The target is the DNA binding domain of an excisionase family protein from Actinomyces: MDYNATLTIHVHKPAIESDDIDNLMEALADYHPAVGDAPACPGAINAVITLPAHTLAQAVSTAAALAAQVGDLVGIEVIPTRMWDRREGLKIDDVEFVGVSEAAIRLGITPQAVRDRIASGRLSGRKVGRNWVVSDAELSR

The starting design is an 80-residue minibinder: SNSSNISVNPSYIPSSDPPVLIFTVEGRGFRYPNRLPIPKDIAEDKDAYLKLTKKIYREIKAKEEITKEEFVEILKKALQ

Structure prediction before any mutation:
């Protein structure tokens, strides 16, 4: 099972610098890291990683061990990637999601062409259960 | 111009096919979530992936203010 871990890491500087970001990203390179702001914790960075684990306890242990190698861990959140994706979907502004068939109609192409664009990254899609969905905002430009 | 509450909140979703980065840019009175599907060859190449994500973060943070249109353009350009 895949887990998303948000690691809040304090860098002990008045401002976060490009080198802090580079070092963090390199240290976490195996886990598709992405850097975010930690507005509730000045002087900290949020690093979001994705890691496979058999259990939540294993995911937490792995994430904490990784964080300890890169800096001063002051916060950690670990949830299944499926739950993270659902929570992020609730944060998206009033954008409706449509299935591949509806997206194809709106774009004037075949459903297979929609799937091909999603596979190549030219169209943003999200998998909900076994089905792909596309945000209405991405179809209208 | 002295308001700098722009936050960047990224996430990577490997279970998508293709894999997806989500960037949420947030400030006073606005929130712009968007998805950037990552071609598999970029997602599987650590150097390419790191360059992509660092570039997006740095371009967003370089702005004092950002519109939804500018944010979407940064994401589109990053994969060209």
């Amino acid at each position: 099972m895949d887990y998303n871990a948000t690691l809040t890491i304090h860098v002990h500087k008045p401002a976060i610098e490009s080198d802090d970001i580079d070092n963090l990203m390199e240290a976490l390179a195996d886990y598709h890291p992405a850097v975010g702001d930690a507005p509730a914790c000045p002087g900290a960075i949020n690093a979001v990683i994705t890691l496979p684990a058999h259990t939540l306890a294993q995911a937490v242990s792995t994430a904490a061990a990784l964080a300890a190698q890169v800096g001063d861990l002051v916060g950690i959140e670990v949830i299944p990637t499926r739950m993270w994706d659902r929570r992020e979907g609730l944060k998206i502004d009033d954008v409706e999601f449509v299935g591949v068939s509806e997206a194809a109609i709106r774009l004037g192409i075949t459903p297979q062409a929609v799937r091909d664009r999603i596979a190549s990254g030219r169209l943003s899609g999200r998998k909900v259960g076994r089905n792909w969905v596309v945000s209405d905002a991405e179809l209208s430009r | 111009s002295n308001s700098s509450n722009i936050s960047v909140n990224p996430s990577y979703i490997p279970s998508s096919d293709p894999p997806v980065l989500i960037f949420t840019v947030e400030g006073r009175g606005f929130r712009y979530p968007n998805r950037l599907p990552i071609p598999k060859d970029i997602a599987e190449d650590k150097d390419a992936y790191l360059k992509l994500t660092k570039k997006i973060y740095r371009e967003i943070k370089a702005k004092e203010e950002i519109t939804k249109e500018e944010f979407v353009e940064i994401l589109k350009k990053a994969l060209q």

What follows are calculated structures and predicted changes in binding; none has been measured.

The site on the target combines a nonpolar patch (I21, M25, P33, A34, V35) with acidic residues (D22, E26, D30, D37). Binder helix 2 covers the patch with Y49, L50 and Y57, and meets the acids with K46, K54, R58 and K61. Binder strand 1 pairs its backbone with target D37 and runs on toward target W84.

## Mutant 1: S11I+K46D

S11I+K46D is predicted to diminish binding, so the starting design remains the incumbent, the best so far. Binder S11 originally hydrogen-bonds to target N4, and binder K46 forms a salt bridge with target D30. The mutant cannot be placed reliably. Charge repulsion and a lost hydrogen bond are both plausible causes.

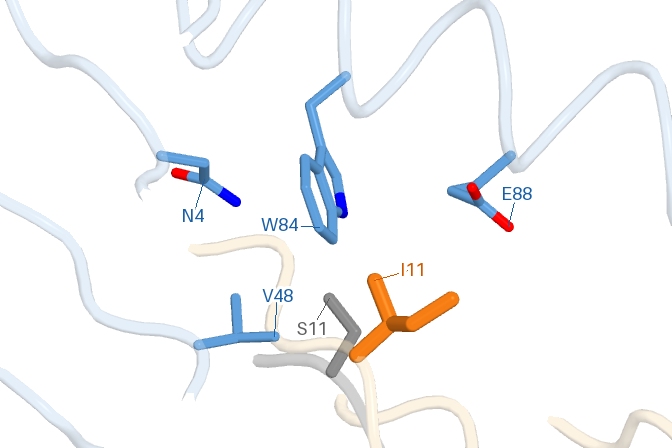
S11I beside target N4, W84 and E88, with the old side chain gray, the new one orange and target residues blue. These views use one predicted model apiece and draw its polar contacts as dashes; the text counts only contacts that most of the models share.

## Mutant 2: S7W

With S7W, predicted affinity increases, and the mutant becomes the incumbent. The strand 1 serine only grazes target D37 and P39, whereas tryptophan lies against both. The added buried surface probably helps, though the binder also shifts.

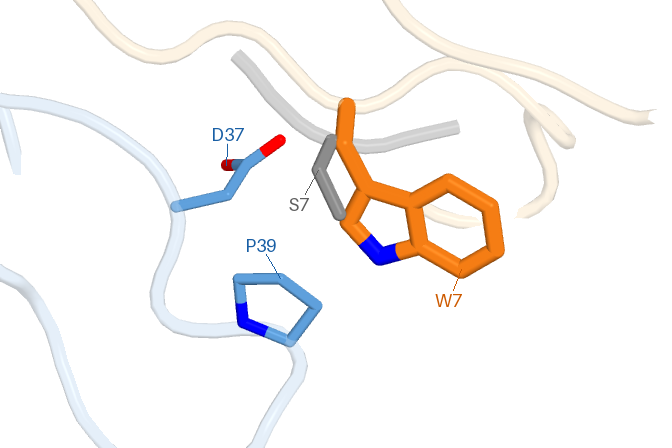
S7W beside target D37 and P39.

## Mutant 3: Y12L

Y12L is strongly disfavored by the calculation and is dropped. The strand 1 tyrosine rests against target H32; with leucine, no dependable binding arrangement emerges. Hydrophobic character alone seems insufficient here.

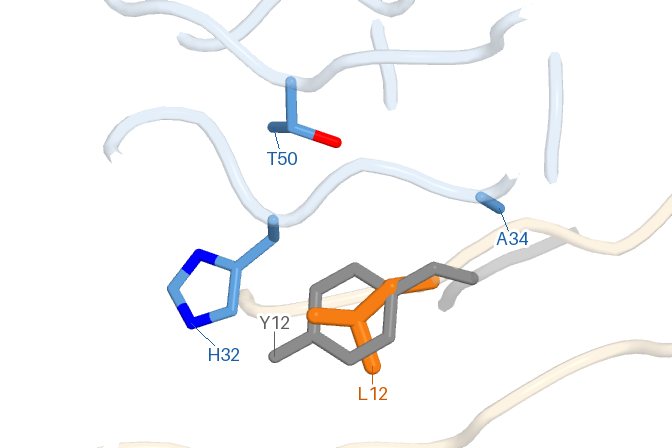
Y12L with target H32, A34 and T50.

## Mutant 4: T53M

T53M is predicted to boost binding greatly and is carried forward. In helix 2, threonine touches target M25, while methionine also reaches target A34. The longer, flexible side chain probably fills the nonpolar patch better. The binder resettles, bringing its Y57 and R58 against target S18.

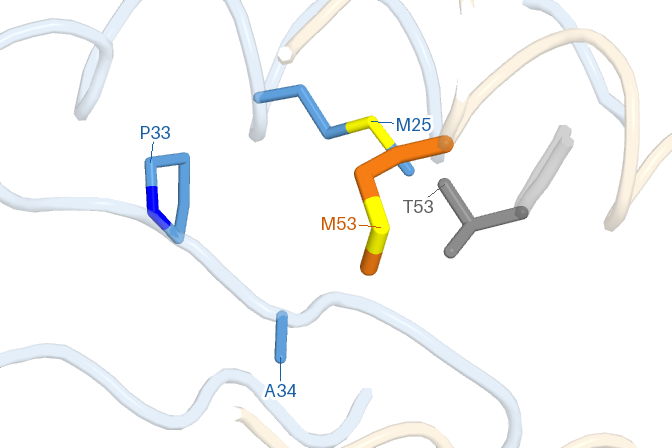
T53M with target M25, P33 and A34.

## Mutant 5: R28E

R28E is predicted to be tolerated, with essentially no change, and the incumbent stands. Neither side chain at this binder loop position keeps a lasting contact with the target, which may explain why reversing the charge matters so little.

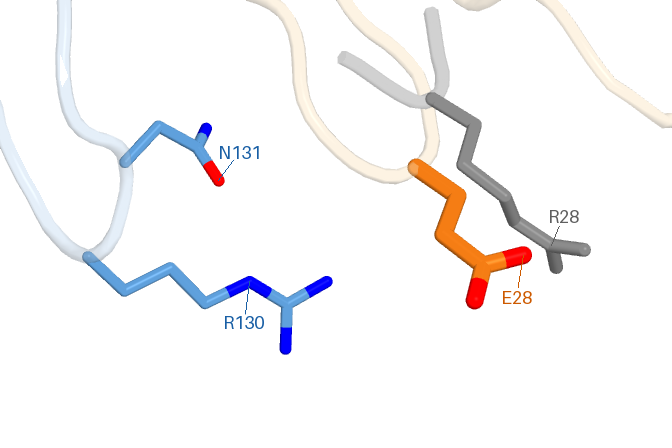
R28E with target R130 and N131.

## Mutant 6: W7Y+I13R

The predicted effect of W7Y+I13R is negative, and neither mutation is kept. Tyrosine still covers target D37 and P39. The loop arginine retains contact with target D85, adds a salt bridge to it and touches target I92. However, the binder shifts and its R35 loses a hydrogen bond to target G89. These contacts do not clearly explain the decline.

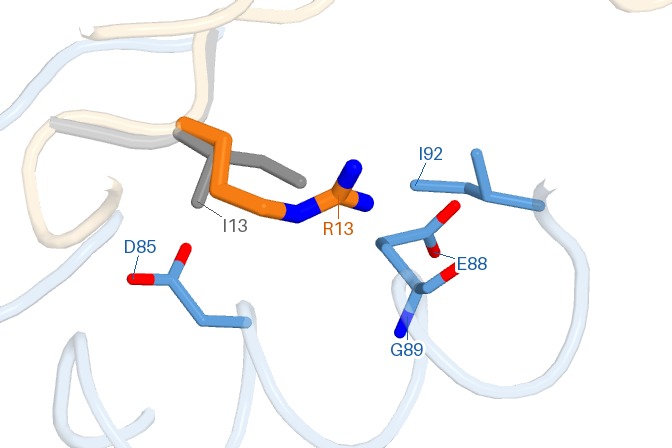
I13R with target D85, E88, G89 and I92, the old binder superimposed on the new pose.

## Mutant 7: N9Q

N9Q is favored by the calculation and joins the incumbent. The strand 1 asparagine hardly reaches target D37 and N46; glutamine, a methylene longer, settles against target P39, a likely source of the gain. Binder R35 again loses its bond to target G89, suggesting that this bond is dispensable.

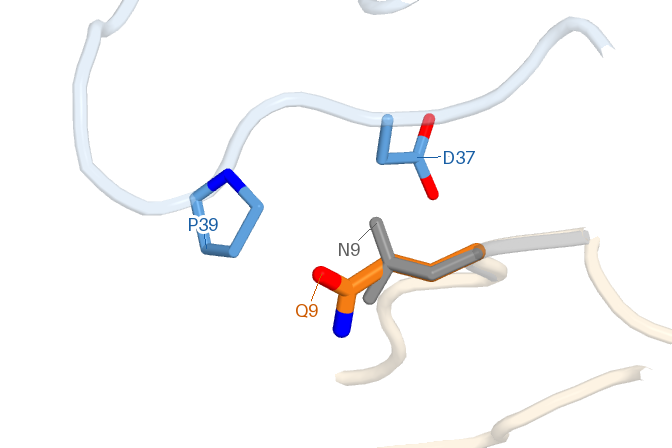
N9Q with target D37 and P39, the old binder superimposed on the new pose.

## Mutant 8: L50F

Predicted affinity decreases sharply with L50F, so leucine stays. In helix 2 it nestles among target M25, E26, A29 and P33. Phenylalanine gives up the latter two and touches target D22, while binder Y49 loses its hydrogen bond to target H32. The rigid ring probably fits poorly and displaces the helix.

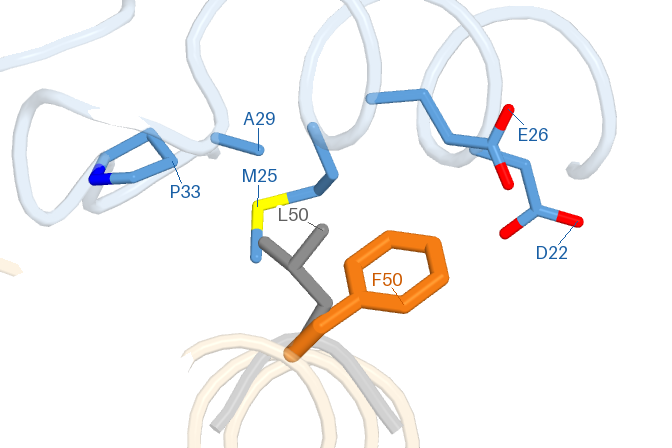
L50F among target D22, M25, E26, A29 and P33.

## Mutant 9: R58G

R58G is predicted to be damaging and is discarded. The helix 2 arginine leans on target S18 and forms salt bridges with target D19 and D22. Glycine keeps none of this. Lost charge pairing is a likely cause, and glycine may also destabilize the helix.

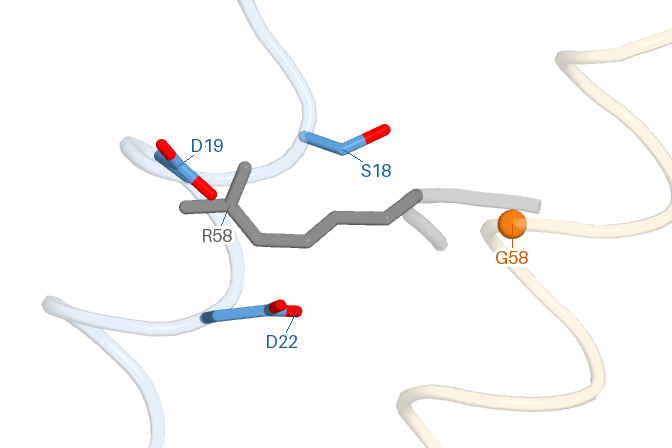
R58G with target S18, D19 and D22.

## Mutant 10: I22Y+Y49T

For I22Y+Y49T the predicted effect is strongly negative, and the incumbent holds. Binder I22, in strand 2, normally touches target I92, while binder Y49 lies against target H32 and P33 and hydrogen-bonds to their backbone. The mutant's placement is uncertain, and either mutation could be responsible.

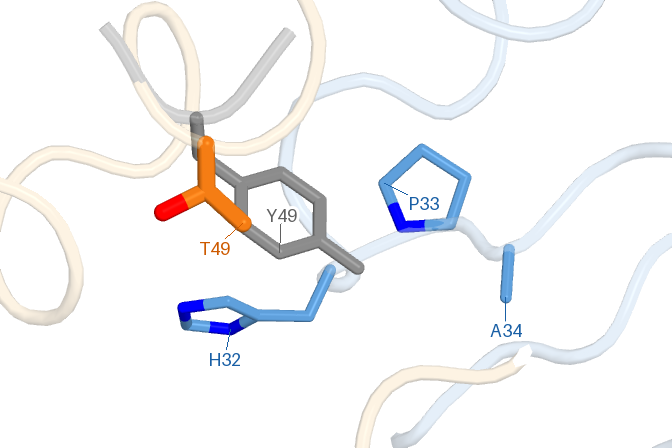
Y49T with target H32, P33 and A34, the mutant superimposed on the earlier design's pose.

## Mutant 11: Y49R

Y49R is predicted to diminish binding greatly and is not retained. Arginine only brushes target H32 and P33, losing tyrosine's packing and hydrogen bonds, and the binder moves. This single mutation suggests that the site suits an aromatic ring tipped with a hydroxyl.

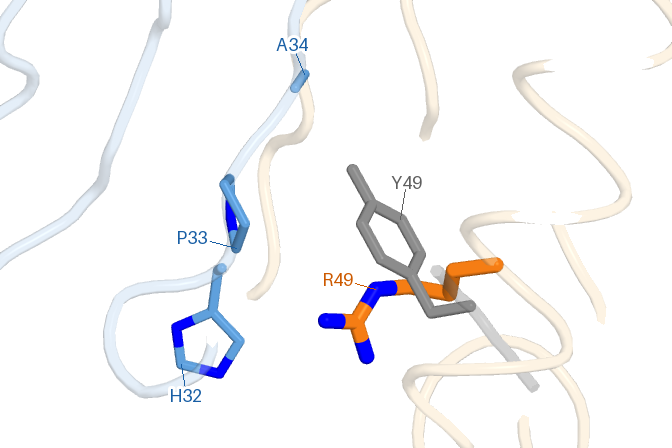
Y49R beside target H32, P33 and A34.

## Mutant 12: I22L+A43Y

I22L+A43Y is predicted to be advantageous, and both mutations are carried forward. Binder position 22 exchanges contact with target I92 for target E88. In helix 1, alanine's backbone hydrogen bond to target H32 gives way to tyrosine packing against that histidine.

As the binder shifts, its Y12 gains a hydrogen bond to the target H32 backbone and contacts with target A34 and V48, while its Y49 loses the bond to that backbone. The rearrangement may account for the gain, but neither mutation can be credited alone.

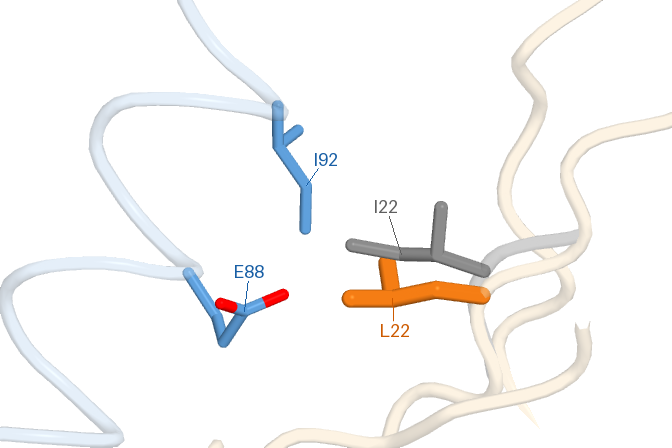
I22L with target E88 and I92.

## Mutant 13: R58D+K61H

The calculation strongly disfavors R58D+K61H, leaving the incumbent in place. Aspartate loses arginine's salt bridges to target D19 and D22, and histidine replaces lysine's salt bridge to target D37 with a hydrogen bond. Helix 2 probably needs its positive charge against this acidic surface, though the two effects cannot be separated.

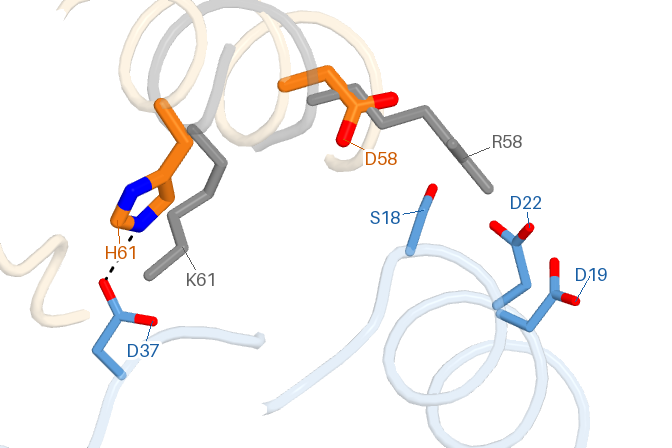
R58D+K61H with target S18, D19, D22 and D37.

## Mutant 14: W7S+Y43A

With W7S+Y43A, which restores two starting residues, predicted affinity decreases, so both aromatics stay. Serine scarcely meets target D37 and P39, which tryptophan covers. Alanine trades packing on target H32 for its former backbone bond, and binder Y12 loses its recently gained contacts. This agrees with mutant 2 but does not isolate position 43.

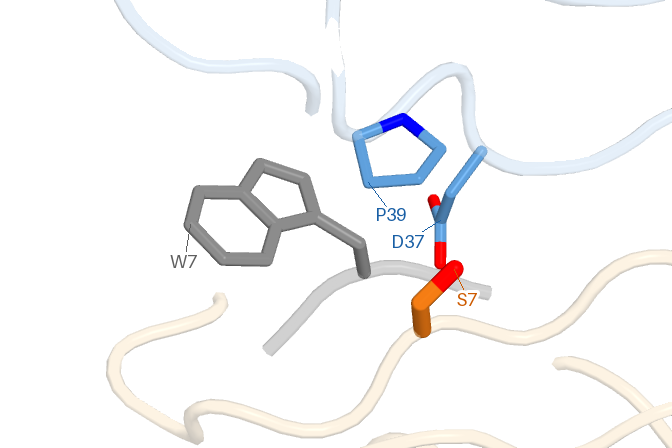
W7S beside target D37 and P39.

## Mutant 15: Y12N

Y12N leaves predicted affinity about unchanged, and the incumbent keeps tyrosine. That residue contacts target H32, A34 and V48 and hydrogen-bonds to target H32 and T50. Asparagine instead hydrogen-bonds to target N4 and W84, while binder Y49 regains its bond to target H32. New polar contacts apparently offset the missing ring.

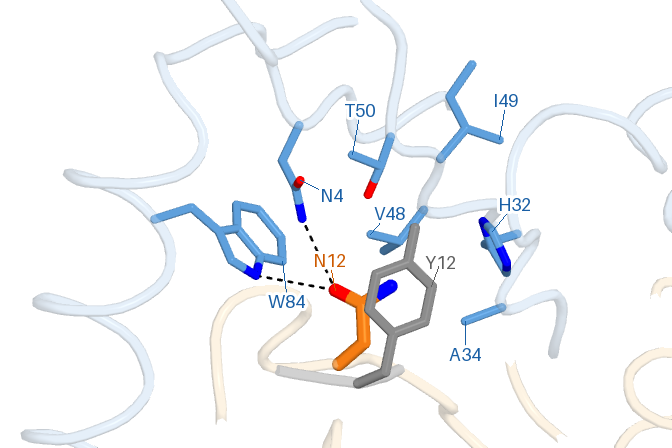
Y12N among target N4, H32, A34, V48, T50 and W84.

## Mutant 16: K54I

K54I is predicted to be very damaging and is set aside. The helix 2 lysine lies along target D22, M25 and E26, forming a salt bridge with the last. Isoleucine keeps the first two contacts but loses target E26, and the binder shifts. Lysine's charge and reach probably both matter.

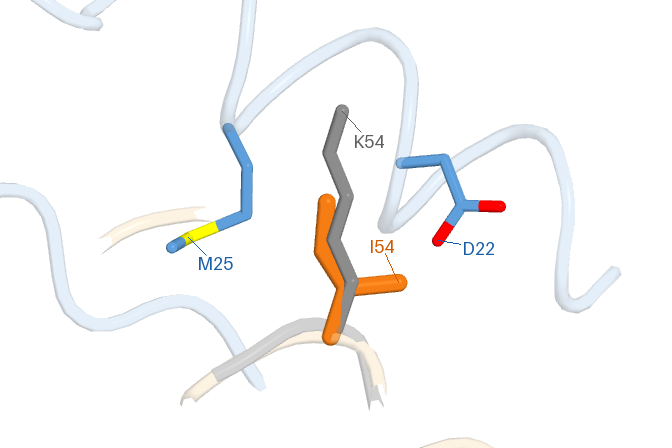
K54I with target D22 and M25, the old binder superimposed on the new pose.

## Mutant 17: Y12A

Y12A has a large negative predicted effect and is not adopted. Alanine loses tyrosine's packing and hydrogen bonds, making only glancing contact with target N4 and W84. Since asparagine is tolerated, while leucine fares poorly in an earlier incumbent, this position appears to need a side chain capable of hydrogen bonding.

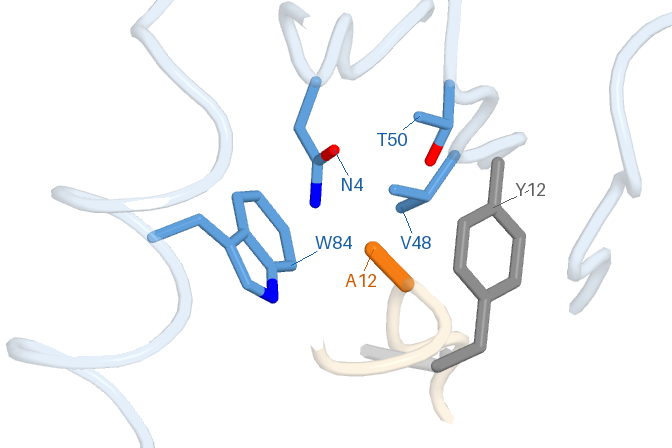
Y12A with target N4, V48, T50 and W84.

## The final design

The best design overall is mutant 12, which carries S7W+N9Q+I22L+A43Y+T53M: SNSSNIWVQPSYIPSSDPPVLLFTVEGRGFRYPNRLPIPKDIYEDKDAYLKLMKKIYREIKAKEEITKEEFVEILKKALQ

Its predicted binding is far better than that of the starting design, and its interface is modelled with confidence.

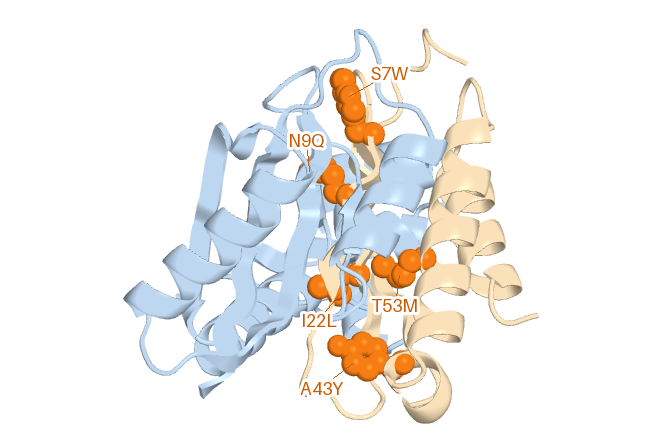
The final complex, with the target pale blue, the binder pale orange and side chains that differ from the start as orange spheres.

## What the target wants

The predictions favor a binder whose helix 2 matches both the nonpolar patch and the acids around it. For packing, they favor tyrosine at binder position 49, leucine at 50 and methionine at 53. For charge pairing, they favor long, basic side chains: binder K54 against target E26, and binder R58 against target D19 and D22. Binder K46 and K61 fit this pattern, although neither is mutated alone.

Along strand 1, the predictions favor tryptophan at 7 and glutamine at 9, both reaching target P39, and a hydrogen-bonding tyrosine or asparagine at 12. Binder L22 and Y43 are favored as a pair.

The calculations argue against removing or reversing helix 2's positive charges at the interface, and against arginine at binder position 49, phenylalanine at 50, or a purely aliphatic side chain at 12.